The target is a bacterial HicB-family nuclease of the RNase H fold: MTRRLTAIIQREGDGFVALCPELDIASQGDSVESAGENLREALELFFECAPADEIQERMGNDVFITQPEVTAEANLETAQCDIVS

The starting design is a 92-residue minibinder: SRMLERLLKERMRGVRRIVEEEGDFEKAYNEIWAALREVRNKMPRRIAQYFTIRVYATIKKLKRAAENEDQKAFFDGIDELIEEFYKLLEEN

Modelled complex:
């Protein structure tokens, strides 16, 4: 059975951390690719070893991803005022 | 912490009793997972996120021992699990 899960990959220091929010499992790597591959391996090991009731418990929470649009402007007017004064 | 170590050790004594008194390795293996879930829920989240991959080799040994109904291998795996858990806590 093939499942689709979420991977969130972020730089941390000199490396990368990959997190699966559905299962709250993380892994690390020296690159985006290796962090993702290490996470996939950890996820496959979980499904290989975990009993059905543990899988149901861990998979009980839905994950929703959204990308809100926000205003994030630099204060360009303050910089111009510093020049005028 | 010492509290999480005591909790895991206490839960593993219960797991051993399931094997010793009932002979039910599948139930005992499932109880290991229930114990790990309780312990993981009390850990700092960043440590809990790495817990599964840290202990997976030991869990595979426990699963195999349970499938084979091999009490010696199963109890050896429990001891290894406790040691790996202790190492994880000391590293963090």
């Amino acid at each position: 059975m093939t499942r689709r899960l979420t991977a969130i990959i972020q730089r941390e220091g000199d490396g990368f951390v990959a997190l699966c929010p559905e299962l709250d499992i993380a892994s690390q790597g020296d690159s985006v690719e290796s962090a993702g591959e290490n996470l996939r391996e950890a996820l496959e090991l979980f499904f290989e070893c975990a009993p059905a009731d543990e899988i149901q418990e861990r998979m009980g929470n839905d994950v929703f991803i959204t990308q809100p649009e926000v205003t994030a402007e630099a204060n360009l007017e303050t910089a111009q005022c510093d020049i005028v004064s | 912490s010492r509290m999480l170590e005591r909790l895991l050790k206490e839960r593993m004594r219960g797991v051993r009793r399931i094997v010793e008194e009932e002979g039910d390795f599948e139930k005992a293996y499932n109880e290991i997972w229930a114990a790990l879930r309780e312990v993981r829920n009390k850990m700092p989240r960043r440590i809990a996120q790495y817990f599964t991959i840290r202990v997976y080799a030991t869990i595979k040994k426990l699963k195999r021992a349970a499938e084979n109904e091999d009490q010696k291998a199963f109890f050896d795996g429990i001891d290894e699990l406790i040691e790996e858990f202790y190492k994880l806590l000391e590293e963090n």

The target site combines a strand surface, including Leu19 and Asp24 through Gln28, with a helical region where Ala42, Leu45, Phe46 and Cys49 lie near the charged Glu48, Glu54 and Arg58. The binder meets it with helices 2 and 3. All structures and binding effects here are computed estimates that still need experimental confirmation.

Each variant makes replacements in the template, meaning the best binder so far, and is compared with it. Replacements carry forward only where stated.

## Variant 1: I53A

Binder Ile53, on helix 3, rests against target Ala42. Predicted binding after I53A is about the same. Alanine only grazes target Ile25, Ala26, Ser27 and Ala42, while binder Tyr56 picks up target Ala42 and Phe46, which may offset the lost bulk.

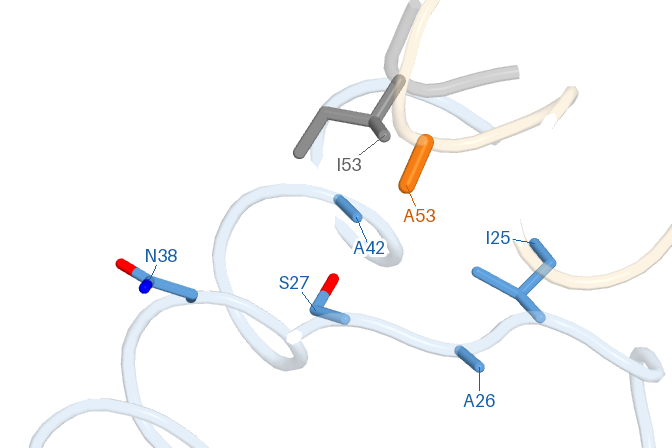
I53A beside target Ile25, Ala26, Ser27 and Ala42, with the old side chain gray, the new one orange and target residues blue. Dashes in these pictures mark polar contacts in a single prediction; the text follows the consensus of the predictions, so the two can differ.

## Variant 2: Y56L

Binder Tyr56, on helix 3, lies against target Leu45. For Y56L, the computed call is far better, and this becomes the template. Leucine contacts target Ala42 and Phe46 as well as Leu45. Nearby, binder Thr52 gains packing with target Ile25 and a hydrogen bond to Arg58. A compact, nonpolar side chain probably fits this hydrophobic patch better than tyrosine's long, hydroxyl-tipped ring, letting its neighbors settle in too.

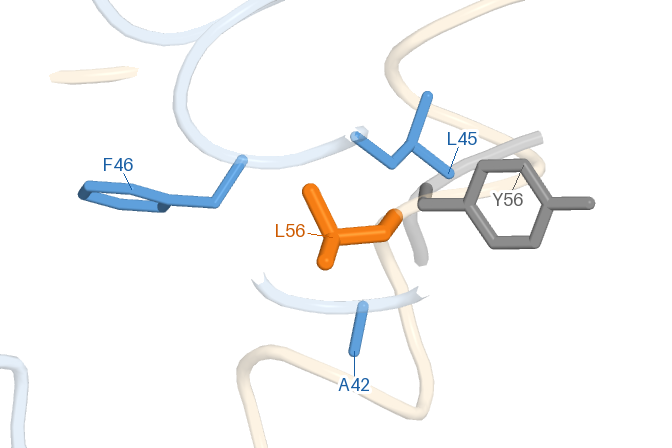
Y56L beside target Ala42, Leu45 and Phe46.

## Variant 3: Y50K

Binder Tyr50, on helix 3, covers target strand residues Ala26 and Gln28. The Y50K mutant is expected to bind much as the template does. Lysine makes only glancing contact with them, suggesting that the ring's packing contributes little.

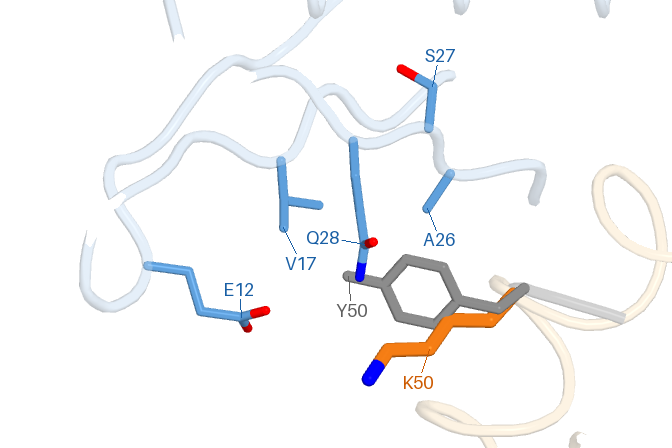
Y50K near target Glu12, Val17, Ala26 and Gln28.

## Variant 4: F51L/I53A/A57P

On binder helix 3, Phe51 has no steady target contact, Ile53 meets target Ser27 and Ala42, and Ala57 brushes target Leu45. Modelled binding after F51L/I53A/A57P is stronger, and all three join Y56L in the template.

Binder Leu51 stays off the target, and Ala53 and Pro57 touch it only lightly. Binder Arg40 gains a salt bridge to target Glu54 and stops pressing against the like-charged Arg58, while binder Gln49 trades a hydrogen bond to target Asp24 for packing with Ala26. The helix may sit differently, since proline can bend a backbone, but no single replacement can be credited.

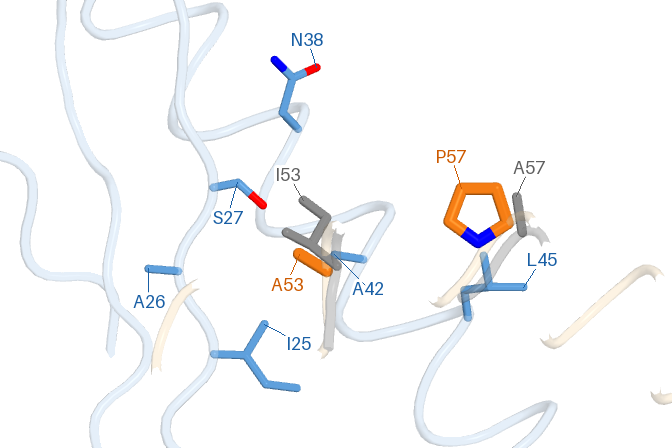
I53A and A57P near target Ile25, Ser27, Ala42 and Leu45.

## Variant 5: R37A/R45A/T52R

Binder Arg37, on helix 2, forms salt bridges with target Asp53 and Glu54, and binder Arg45 grazes target Asp24. Binder Thr52 sits among target Ile25, Phe46 and Arg58, hydrogen bonding to the last. For R37A/R45A/T52R, the predicted call is worse.

Neither alanine holds a target contact. The new Arg52 reaches target Glu54 and the Leu23 backbone, but brings positive charge close to Arg58. Lost salt bridges and charge repulsion are both plausible causes.

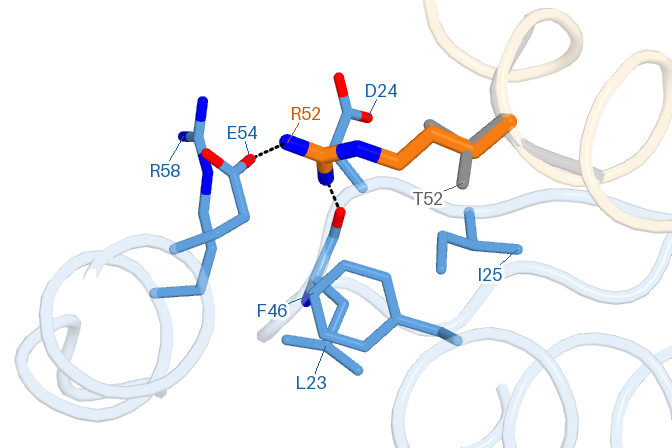
T52R among target Leu23, Ile25, Phe46, Glu54 and Arg58.

## Variant 6: W33V

Binder Trp33, on helix 2, spans target Phe46, Cys49, Ala50, Pro51 and Glu54. The W33V mutant is predicted to bind far less avidly than the template. Valine retains only target Pro51 and Glu54, and binder Thr52 and Ile59 lose their hold on target Phe46 and Cys49, respectively. A short, branched side chain apparently cannot fill the space the broad indole ring occupies.

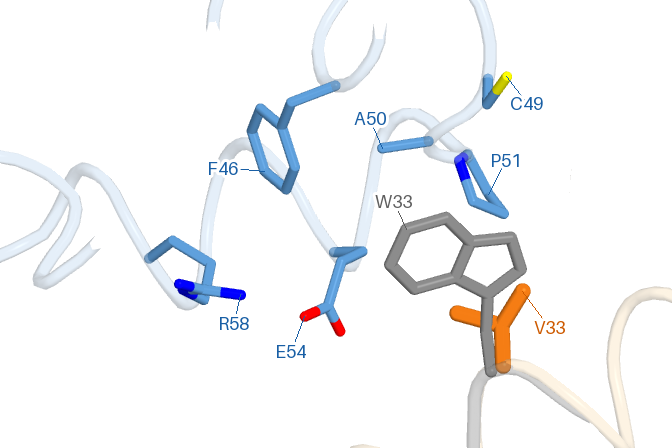
W33V beside target Phe46, Cys49, Pro51 and Glu54.

## Variant 7: Q49R

Binder Gln49, on helix 3, lies against target Leu19 and Ala26 and shares a backbone-to-backbone hydrogen bond with Ala26. Computed binding after Q49R is essentially unchanged. Arginine keeps these contacts, probably because its long stem packs similarly and the hydrogen bond needs no particular side chain.

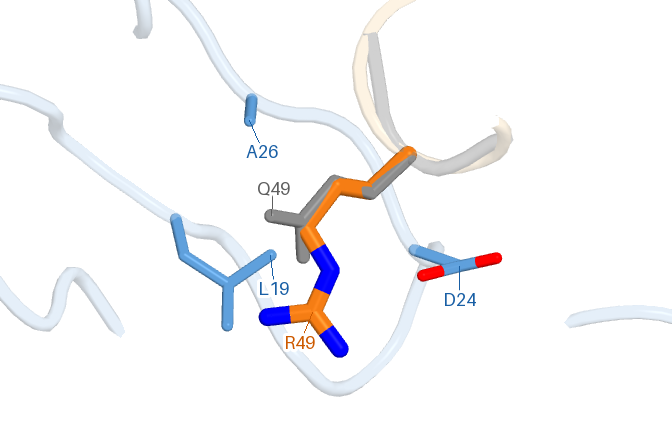
Q49R near target Leu19, Asp24 and Ala26.

## Variant 8: Q71E

Binder Gln71, on helix 4, makes no lasting contact with the target. For Q71E, the modelled call is no real difference. Glutamate makes none either, so the added charge is presumably too remote to matter.

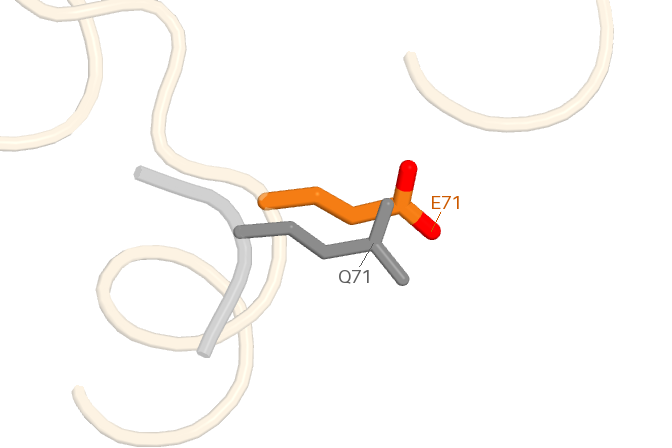
Q71E, with no target residue close enough to draw.

## Variant 9: W33A

The ring of binder Trp33 reaches from target Phe46 and Cys49 across the Ala50–Pro51 loop to Glu54. The W33A mutant is expected to bind much less avidly than the template. Alanine touches only target Pro51. New hydrogen bonds from binder Gln49 and Lys63 appear unable to make up for the uncovered nonpolar surface.

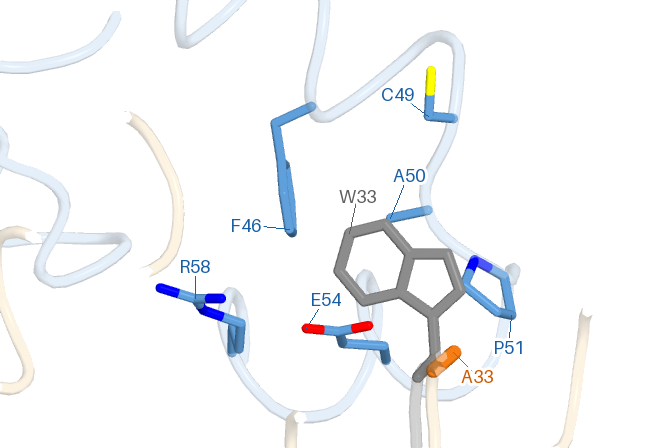
W33A beside target Phe46, Cys49, Ala50 and Pro51.

## Variant 10: A34P/Y50K/Q71E

Binder Ala34, on helix 2, and Gln71 have no steady target partners, while Tyr50 covers target Val17, Ala26 and Gln28. Predicted binding after A34P/Y50K/Q71E is about the same.

Binder Pro34 and Glu71 remain out of contact. Lys50 keeps target Gln28 and forms a salt bridge with target Glu12, as does binder Arg46. Salt bridges to target Asp53 and Asp24 are lost elsewhere, so the electrostatic changes may cancel.

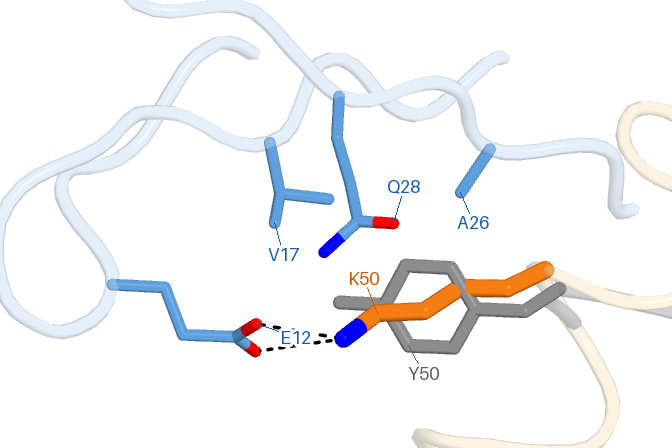
Y50K beside target Glu12, Val17, Ala26 and Gln28.

## Variant 11: W33Q

Binder Trp33 presents a flat aromatic face to target Phe46, Cys49 and the adjoining loop. For W33Q, the computed call is worse. Glutamine keeps target Pro51 and hydrogen bonds to the Cys49 backbone, but loses Phe46. That bond may help explain why the penalty is milder than with valine or alanine.

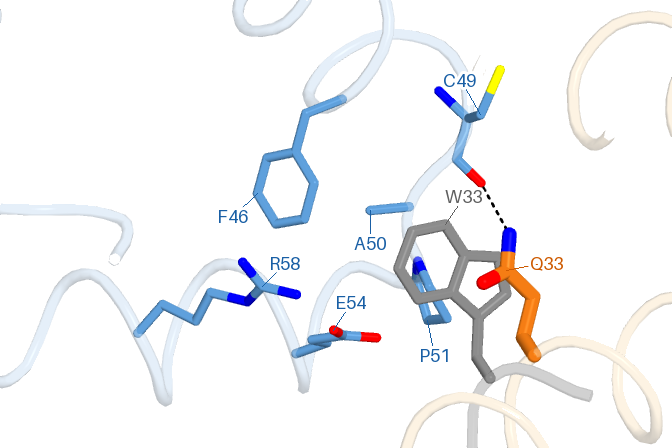
W33Q near target Phe46, Cys49, Pro51 and Glu54.

## Variant 12: Y50L/P57F/K63A

Along binder helix 3, Tyr50 meets target Val17, Ala26 and Gln28, Pro57 skims target Leu45, and Lys63 leans on target Cys49. The Y50L/P57F/K63A mutant is predicted to bind about as well as the template. Leucine retains target Ala26 and Gln28, while binder Phe57 and Ala63 have no steady contact. These positions seem peripheral, and the proline does not appear essential.

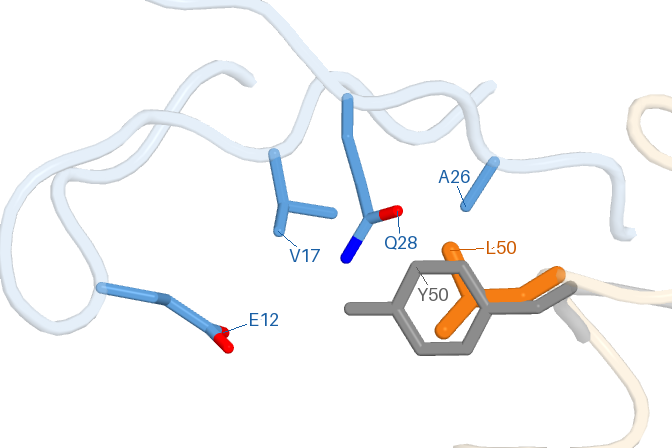
Y50L near target Val17, Ala26 and Gln28.

## Variant 13: Y50M

Binder Tyr50 lies across the target strands at Val17, Ala26 and Gln28. Modelled binding after Y50M is much the same. Methionine gives up target Val17 but keeps the others, and binder Arg46 pairs with target Glu12. This surface seems to accept a flexible chain as readily as a ring.

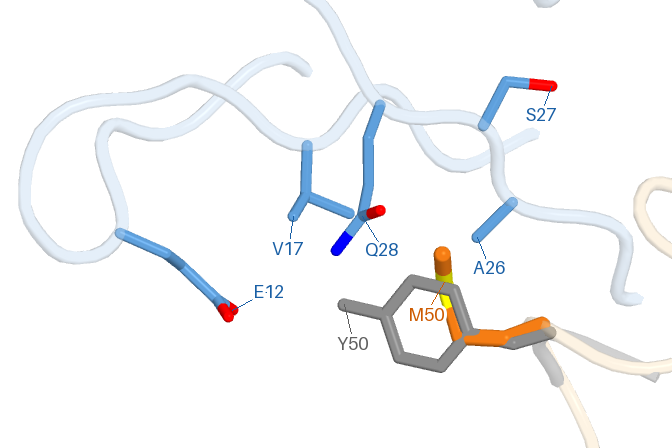
Y50M beside target Glu12, Val17, Ala26 and Gln28.

## Variant 14: T52S/P57V/K60M

Binder Thr52 contacts target Ile25, Phe46 and Arg58, and binder Pro57 brushes target Leu45. Binder Lys60 runs along target Leu45 and Cys49 and forms a salt bridge with Glu48. For T52S/P57V/K60M, the predicted call is worse.

Serine keeps target Ile25 and the Arg58 hydrogen bond but loses Phe46. Valine still only skims target Leu45, and methionine preserves the lysine's packing without its salt bridge. The missing threonine methyl group, the missing polar link to target Glu48, or both could be responsible.

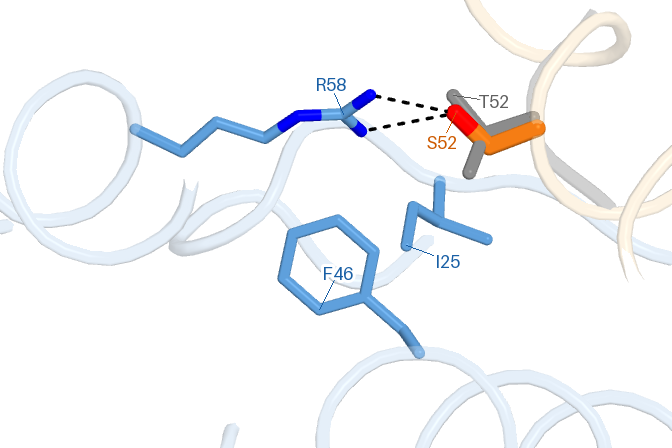
T52S among target Ile25, Phe46 and Arg58.

## Variant 15: R37H/Y50A/L56F

Binder Arg37 pairs with target Asp53 and Glu54, binder Tyr50 covers the strands, and binder Leu56 nestles against target Ala42, Leu45 and Phe46. The R37H/Y50A/L56F mutant is expected to bind far less avidly than the template.

Histidine hydrogen bonds to target Glu54 and touches Glu57 but forms no salt bridge, and alanine scarcely reaches target Ala26. Phenylalanine keeps the leucine's partners, yet binder Thr52 loses target Phe46. Since position 50 tolerates other replacements, weaker charge pairing or crowding at position 56 are the likelier causes, though neither is tested alone.

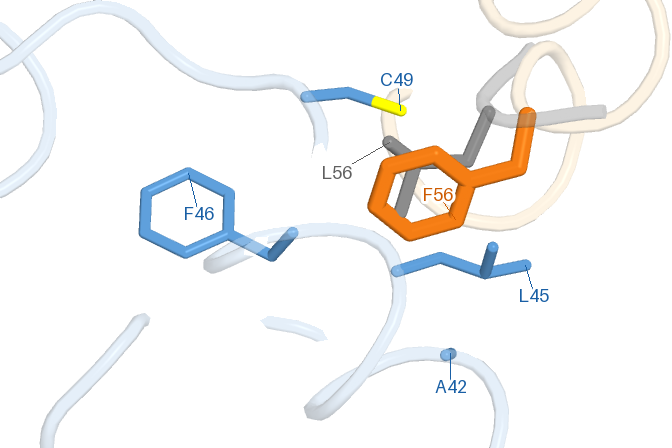
L56F beside target Ala42, Leu45, Phe46 and Cys49.

## Variant 16: N30F/W33M/Y50M

Binder Asn30, on helix 2, grazes target Pro51. Binder Trp33 spans the patch around target Phe46, and Tyr50 rests on the target strands. Computed binding after N30F/W33M/Y50M is weaker.

Binder Phe30 and Met33 both settle against target Pro51 alone, while Met50 contacts target Ala26, Ser27 and Gln28. Y50M is neutral by itself, so losing the indole is the most likely explanation.

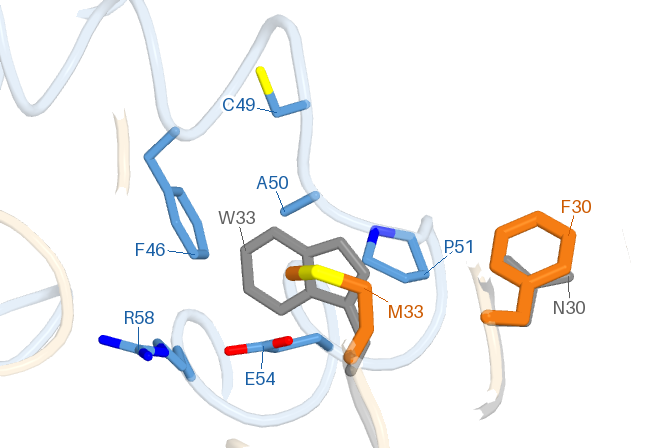
W33M and N30F near target Phe46, Cys49 and Pro51.

## Variant 17: K60Q

Binder Lys60 lays its stem on target Leu45 and Cys49 and pairs its charge with Glu48. For K60Q, the modelled call is no appreciable difference. Glutamine keeps the packing and hydrogen bonds to target Glu48, suggesting that a neutral polar tip can stand in for the charge.

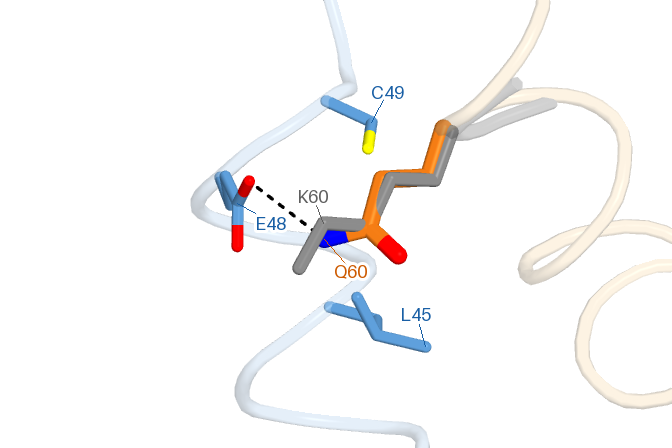
K60Q beside target Leu45, Glu48 and Cys49.

## Variant 18: W33F/Q49Y/T52R

Binder Trp33 and Thr52 share target Phe46, with the threonine also bonding to target Arg58, while binder Gln49 meets target Leu19 and Ala26. The W33F/Q49Y/T52R mutant is predicted to bind much less avidly than the template.

Phenylalanine retains the tryptophan's partners except target Phe46, and tyrosine preserves the backbone bond to target Ala26. Arginine again pairs with target Glu54 while crowding the positive Arg58, and binder Arg37 and Arg40 lose salt bridges to target Asp53 and Glu54, respectively. The smaller ring and the added charge may both contribute.

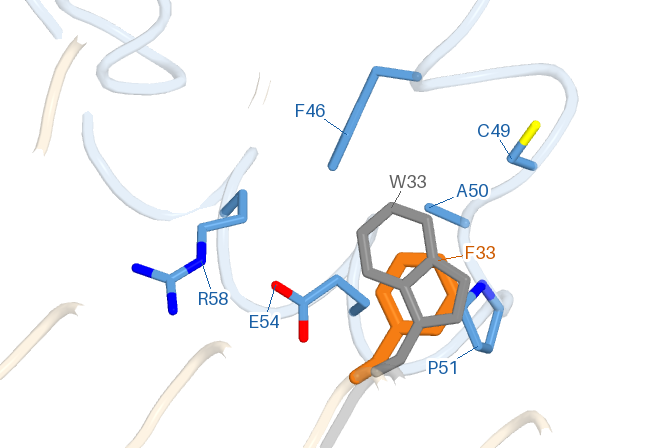
W33F near target Phe46, Cys49, Ala50, Pro51 and Glu54.

## Variant 19: R45K

Binder Arg45, on helix 3, makes only light contact with target Asp24. Predicted binding after R45K is about the same. Lysine forms a salt bridge with that aspartate, but such a pair may gain little over leaving both charges in water.

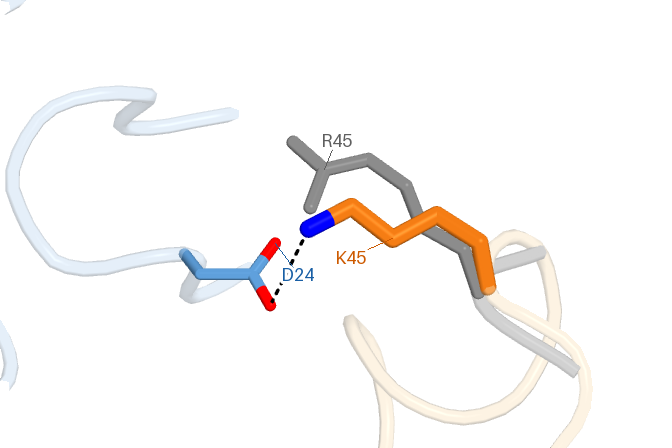
R45K beside target Asp24.

## The design and its interface

The best design overall is variant 4, which carries F51L/I53A/Y56L/A57P: SRMLERLLKERMRGVRRIVEEEGDFEKAYNEIWAALREVRNKMPRRIAQYLTARVLPTIKKLKRAAENEDQKAFFDGIDELIEEFYKLLEEN

It is predicted to bind far better than the start, and its interface is modelled with confidence.

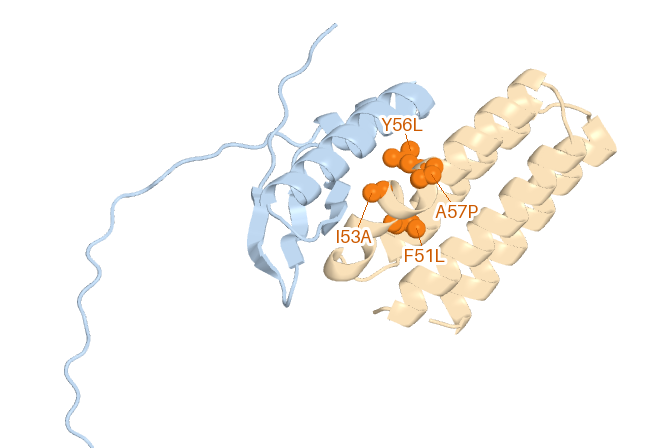
The final complex, with the target pale blue, the binder pale orange and the F51L/I53A/Y56L/A57P side chains as orange spheres.

The predictions favor a binder that covers the nonpolar surface around target Phe46 from both helices. At binder position 33 they favor tryptophan: every alternative tried, alone or in combination, loses that phenylalanine and is predicted to bind more weakly. At position 56 they favor leucine, which far outperforms tyrosine, while phenylalanine appears only in an unfavorable combination. Threonine seems to suit position 52 by combining compact packing with a hydrogen bond to target Arg58, although serine and arginine are tested only alongside other replacements.

Around this core, the predictions favor keeping binder Arg37 and Arg40 opposite target Asp24, Asp53 and Glu54, a long side chain with a polar tip at position 60, and the backbone bond from position 49 to target Ala26. None of these features is removed in isolation, so their importance is less certain. Binder positions 45, 49, 50, 57, 63 and 71 tolerate change, and extra peripheral salt bridges bring no computed gain. The predictions argue against shrinking binder Trp33, placing a bulky aromatic at position 56 and, more tentatively, adding positive charge beside target Arg58.